The target is the HTH LytTR-type domain-containing protein from Ligilactobacillus agilis.

Target sequence: MKVKLELDPSLTEPEIIIKAPQLTPEVNELVQSLQLKSRQLIFYQGETEYYLALEKILFFEVSARRTWAHTSTQLHQVKASLKELEERLPRDFQSCSKGVILNTKQIYALTKNLAGCEIKFADSEKKVYVFRHYYQTLRDYLQERID

Starting minibinder sequence: MTKDELREKLSLLEQMIGAIDDFATSDEDDPSEFVRRARRVAKAAGTPRFMQKLEEFVVASEIESAAESGGPLFQVAFAVGEDIEDVRAQLAQ

Folding the sequences together gives this model.
Amino acid sequence: MKVKLELDPSLTEPEIIIKAPQLTPEVNELVQSLQLKSRQLIFYQGETEYYLALEKILFFEVSARRTWAHTSTQLHQVKASLKELEERLPRDFQSCSKGVILNTKQIYALTKNLAGCEIKFADSEKKVYVFRHYYQTLRDYLQERID
Amino acid sequence: MTKDELREKLSLLEQMIGAIDDFATSDEDDPSEFVRRARRVAKAAGTPRFMQKLEEFVVASEIESAAESGGPLFQVAFAVGEDIEDVRAQLAQ
């Protein structure tokens, strides 16, 4: 597969163009992988549709028998269960208790204790707690990811 | 307090951390058996901060299911961890 970088000052944002003689499974997997970075979830509240980039979500939680997606300033009901979300979400989203899925790309600070750890986010007073059972898996994932 | 008494308290608190983790990761939604065990450990080995966080968890669990936010339960575990550190410090003297 050939890769070419072309700079065009007339663009307001980067473009990715995949040229192929036909749509193969390999090409389709590449396209899907690239689209995950811009993936949006649609949430409904009454007649209002909210378009939320997956990268803006800090964590999902279950509260009052509903699944909620938390951003830095808001929360939105999600009609999917945590189990359904676990099956669809990228590996960056890790379970940290039976009622919470954490976006590990949003971790600002981690404070370890014998019980596990407390997670802080950069632009929110919201916090997530990671029990000891989940802590080692989270730590291994974070170390694997460090460049 | 004797060093044997401190070691017995440490054992109870260390088991309690494991019990909290087990409850937090289990499918069990009813906290009753866990709370009875935690109260016994808090009385035998804990400090007021452990008991306070446990009672806050009990109140929270009456409002929400155990599958909802682990904040109050984690605060119990955090308090137990602090109690463990205190006992370890006393044993090191």
């Amino acid at each position: 597969m050939k890769v070419k970088l072309e700079l065009d000052p007339s663009l307001t944002e980067p473009e990715i163009i995949i040229k192929a003689p036909q749509l193969t499974p390999e090409v389709n997997e590449l396209v899907q992988s690239l689209q995950l970075k811009s993936r949006q979830l649609i949430f409904y509240q009454g007649e209002t549709e909210y378009y939320l980039a997956l990268e803006k979500i800090l964590f999902f939680e279950v509260s009052a028998r509903r699944t909620w997606a938390h951003t830095s300033t808001q929360l939105h009901q999600v009609k999917a269960s945590l189990k359904e979300l676990e099956e669809r979400l990228p590996r960056d989203f890790q379970s940290c208790s039976k009622g919470v899925i954490l976006n590990t790309k949003q971790i600002y600070a981690l404070t370890k204790n014998l019980a596990g750890c407390e997670i802080k986010f950069a632009d929110s007073e919201k916090k997530v707690y990671v029990f000891r059972h989940y802590y080692q898996t989270l730590r291994d994932y974070l170390q694997e990811r460090i460049d | 307090m004797t060093k044997d008494e401190l070691r017995e308290k440490l054992s109870l608190l260390e088991q309690m951390i494991g019990a909290i983790d087990d409850f937090a990761t289990s499918d069990e939604d009813d906290p009753s058996e866990f709370v009875r065990r935690a109260r016994r450990v808090a009385k035998a080995a804990g400090t007021p901060r452990f008991m306070q966080k446990l009672e806050e968890f009990v109140v929270a669990s009456e409002i929400e299911s155990a599958a909802e936010s682990g904040g109050p339960l984690f605060q119990v575990a955090f308090a137990v961890g602090e109690d463990i550190e205190d006992v370890r410090a006393q044993l090191a003297q």

All structures and binding effects here are computed predictions that only experiments could confirm.

Q: Each step alters the reference, the best binder so far, which is initially the starting design. What does p.Glu68Gln in helix 4 do?

A: Predicted binding is about the same, so the reference stays. Glu68 rests against target Val62 and Ser63 and hydrogen-bonds to the backbone of target Ala64 and Arg65, whereas Gln68 only grazes target Glu61. The original contacts apparently contribute little.

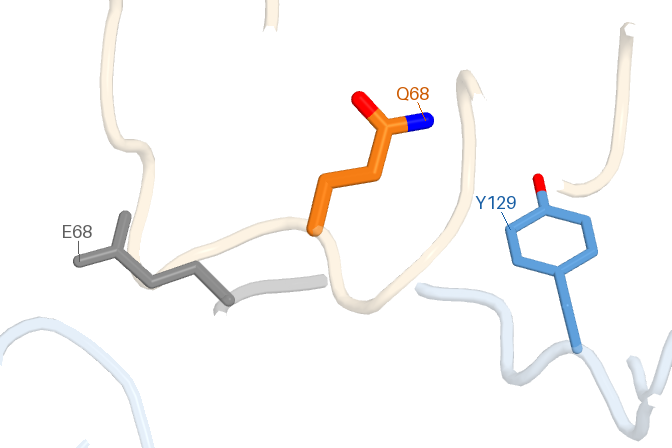
Close-up of p.Glu68Gln with the old binder laid onto the new pose, showing the old side chain in gray, the new in orange and target Tyr129 in blue. Dashes in these pictures mark polar contacts in a single prediction; the text goes by what most predictions agree on, which may be fewer bonds.

Q: How does p.Phe74Glu in helix 4 fare?

A: The modelled interface deteriorates sharply. Phe74 lies against target Ala115, Gly116, Cys117, Tyr129, Val130 and Phe131, while Glu74 keeps only the Tyr129 to Phe131 stretch. The binder shifts, gaining some packing elsewhere, but its Asp21 loses hydrogen bonds to target Arg132 and His133. A charge probably suits this largely nonpolar patch poorly.

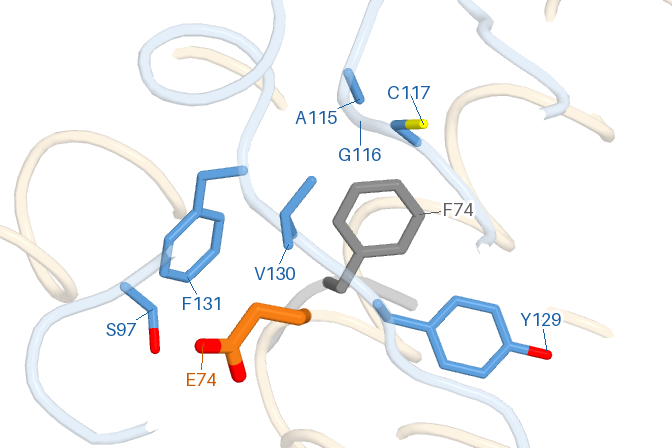
The p.Phe74Glu site with target Ser97, Ala115 to Cys117 and Tyr129 to Phe131.

Q: What follows from p.Phe23Tyr in helix 1?

A: The predicted effect is neutral. Either residue merely brushes target Lys98, so the added hydroxyl seems to have little to offer.

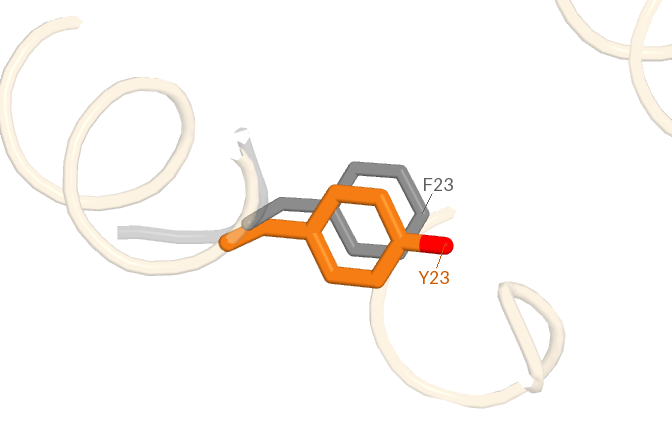
Close-up of p.Phe23Tyr, with no target residue near enough to draw.

Q: And p.Asp21Ser, in the same helix?

A: This replacement is predicted to diminish binding. Asp21 sits against target Arg132 and His133 and hydrogen-bonds to their backbone, but Ser21 only skims them and Phe131. Serine probably lacks the reach and charge to engage those backbone groups, and a new salt bridge from binder Asp29 to target Lys98 does not compensate.

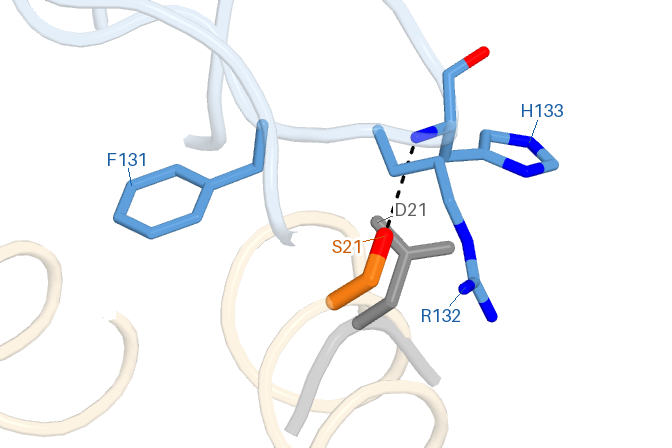
The p.Asp21Ser site beside target Phe131, Arg132 and His133.

Q: What is the effect of p.Thr25Met in helix 1?

A: It comes out level in the prediction. Both side chains lean on target His133 and Tyr134. Neither the extra length nor a new salt bridge between binder Asp27 and target Lys98 brings a net gain.

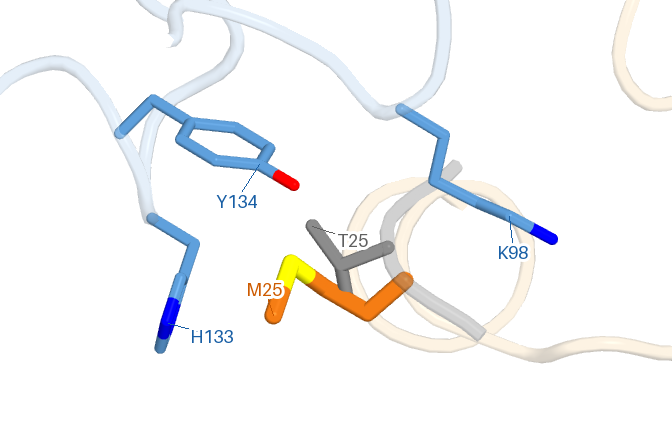
View of p.Thr25Met with target Lys98, His133 and Tyr134.

Q: What happens with p.Phe74Asp in helix 4?

A: The modelled interaction gets much weaker. Phe74 spans the target's Ala115 to Cys117 and Tyr129 to Phe131 segments, but with Asp74 the binder cannot be placed reliably. Both acidic replacements do badly, suggesting that this patch needs nonpolar bulk.

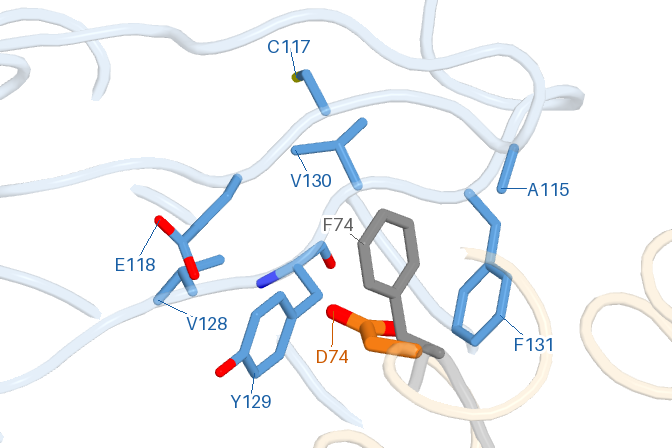
The p.Phe74Asp variant laid onto the earlier design's pose, with target Ala115, Cys117, Glu118 and Val128 to Phe131.

Q: How does p.Glu68Ile in helix 4 compare with the reference?

A: The modelled interaction is about as strong. Glutamate's contacts with target Val62 through Arg65 give way to a faint touch on target Lys98. Since both an amide and a hydrocarbon can stand in, the acid looks dispensable.

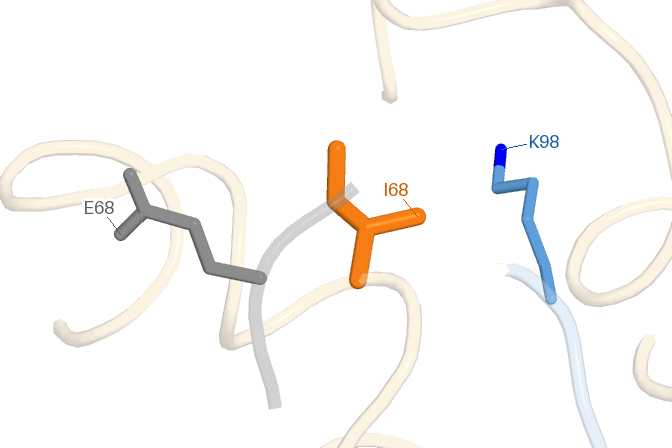
Close-up of p.Glu68Ile and target Lys98, with the old binder laid onto the new pose.

Q: What about p.Leu73His in helix 4?

A: The predicted effect is strongly negative. Leu73 presses against target Phe131, while the His73 variant has no dependable binding position. The aromatic ring plausibly prefers greasy leucine to polar histidine.

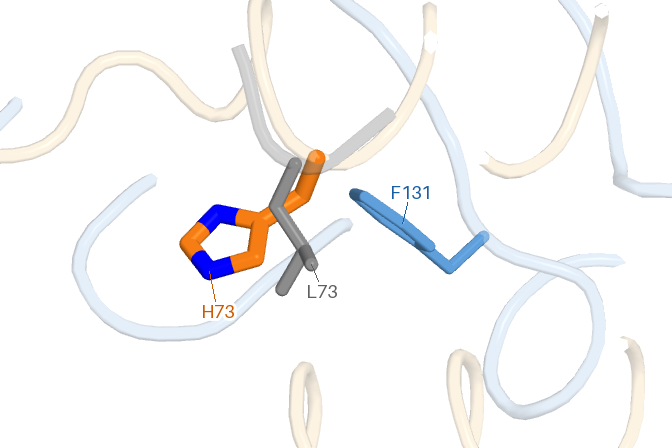
The p.Leu73His site with target Phe131.

Q: Where does p.Ile17Met in helix 1 lead?

A: The modelled interface improves, and this variant becomes the reference. Ile17 hardly reaches target Leu114 and Arg132, whereas Met17 settles against both and against target Ala115. Its longer, unbranched chain probably crosses a gap that isoleucine cannot.

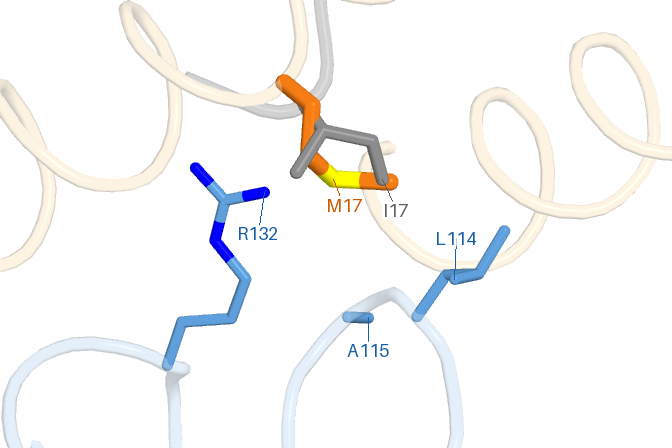
View of p.Ile17Met with target Leu114, Ala115 and Arg132.

Q: With Met17 in the binder, what does p.Ala77Ile in helix 4 do?

A: It comes out behind in the prediction. Ile77 keeps alanine's contact with target Ala115 and adds target Phe131, but binder Met17 loses its own contact with Ala115. The branched side chain may crowd a space that fits alanine.

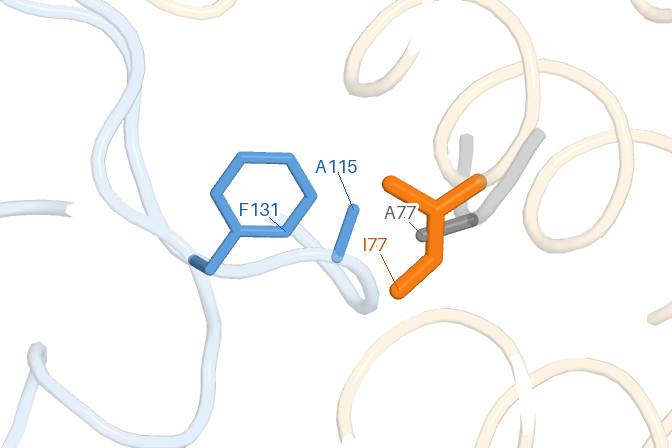
The p.Ala77Ile site with target Ala115 and Phe131.

Q: How does the design respond to p.Gly81Tyr in helix 4?

A: The replacement is predicted to diminish binding greatly. Gly81 lies just within reach of target Leu114, and with tyrosine no trustworthy arrangement of the complex emerges. There may be no room for a large ring.

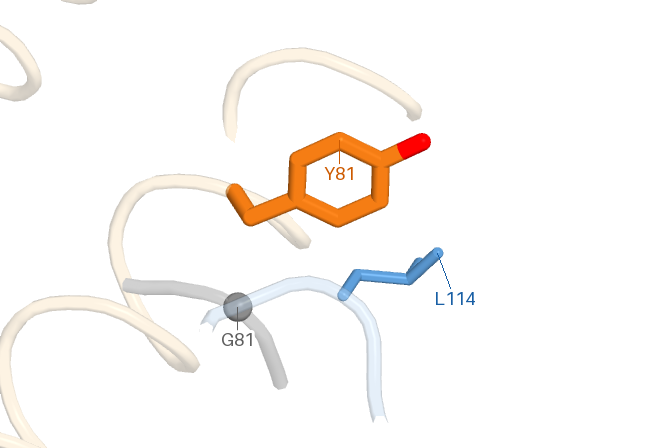
Close-up of p.Gly81Tyr with target Leu114.

Q: What comes of p.Gly70Ala in helix 4?

A: This step is predicted to boost binding, so Ala70 joins Met17 in the reference. Gly70 lightly touches target Phe131, and Ala70 adds only glancing contacts with target Ser97 and Tyr129. More changes elsewhere: binder Ala24 gains a backbone-to-backbone hydrogen bond with target Lys98, binder Glu64 meets target Ala64, and binder Ser65 hydrogen-bonds to target Glu61. Meanwhile, binder Met17 loses its packing with target Leu114 and Ala115, and binder Ile84 with Leu114. Alanine may steady the helix and so alter how the binder sits.

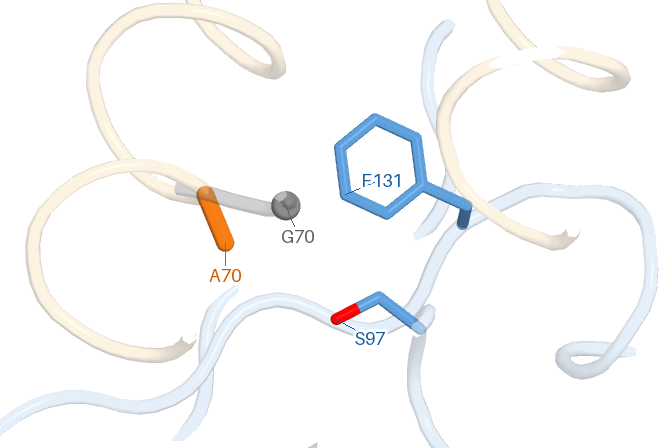
The p.Gly70Ala site with target Ser97 and Phe131.

Q: What does the neighbouring replacement p.Ser69Arg do?

A: The modelled interaction gets weaker. Neither residue has a consistent target contact, so the effect appears indirect. Binder Ala24 and Glu28 lose their backbone hydrogen bonds to target Lys98, and binder Glu64 leaves target Ala64. In exchange, binder Ser26 bonds to Lys98 and binder Met17 recovers its earlier packing.

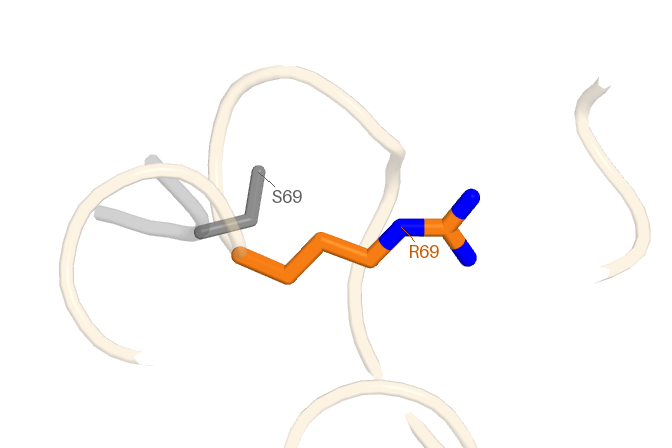
View of p.Ser69Arg, with no target residue close enough to show.

Q: How does p.Leu54Phe in helix 3 turn out?

A: The prediction is essentially unchanged, and Leu54 stays. Neither side chain engages the target steadily, which probably explains the tolerance.

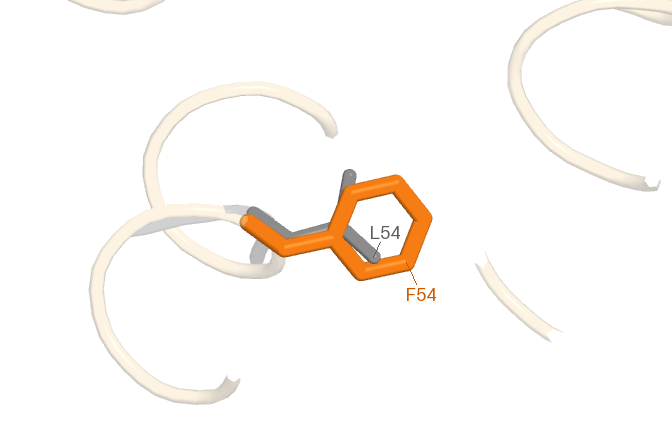
Close-up of p.Leu54Phe, with no target residue in drawing range.

Q: What results from p.Glu64Asp, in the loop before helix 4?

A: The predicted effect is negative. Binder Glu64 rests on target Ala64, but the shorter Asp64 only brushes it and target Ser63. Hydrogen bonds from binder Ser65 and Ala66 to target Glu61 disappear, as does that from binder Ala24 to target Lys98. Glutamate's extra length may help seat the loop.

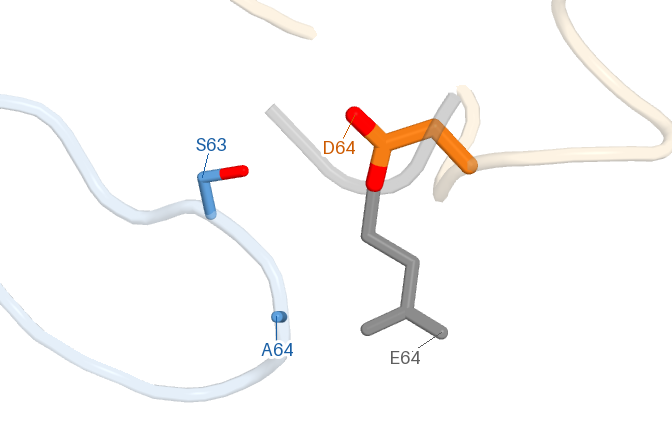
The p.Glu64Asp site with target Ser63 and Ala64.

Q: And p.Phe78Lys in helix 4?

A: The modelled interface deteriorates, leaving the reference as it is. Phe78 lies against target Asn113, while Lys78 instead forms a salt bridge with target Glu118. Binder Asp21 loses its packing with target Arg132, and binder Ala24 and Glu28 lose their bonds to target Lys98. The charge pair seemingly cannot repay these losses.

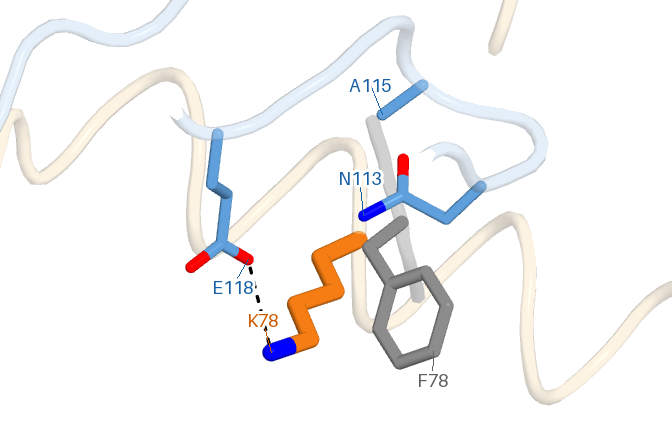
View of p.Phe78Lys with target Asn113, Ala115 and Glu118.

The best design overall carries p.Ile17Met + p.Gly70Ala. It comes out far ahead of the start in the prediction, with a confidently modelled interface.

Final sequence: MTKDELREKLSLLEQMMGAIDDFATSDEDDPSEFVRRARRVAKAAGTPRFMQKLEEFVVASEIESAAESAGPLFQVAFAVGEDIEDVRAQLAQ

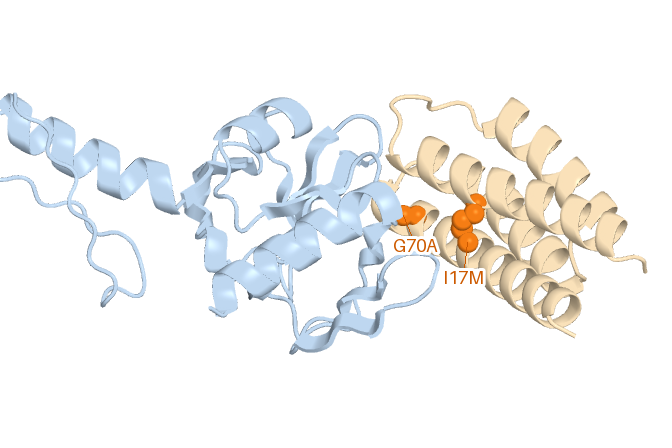
The whole final complex, with the target in pale blue, the binder in pale orange and the side chains changed by p.Ile17Met + p.Gly70Ala as orange spheres.

For this target, the predictions favor a nonpolar face on binder helix 4, with Phe74 across the patch around target Ala115, Tyr129 and Phe131, Leu73 on target Phe131, and Phe78 on target Asn113. On binder helix 1, they favor aspartate at 21 to hydrogen-bond to the backbone of target Arg132 and His133, and flexible methionine at 17 to reach Arg132. Alanine is preferred to glycine at binder position 70, and glutamate to aspartate at 64. The backbone bond from binder Ala24 to target Lys98 may also be worth preserving, since every variant that loses it falls behind, although each loses other contacts too.

Binder positions 23, 25, 54 and 68 tolerate the replacements tried. The predictions disfavor serine at 21, arginine at 69, isoleucine at 77 and lysine at 78, and they weigh most heavily against an acid at 74, histidine at 73 and bulky tyrosine at 81.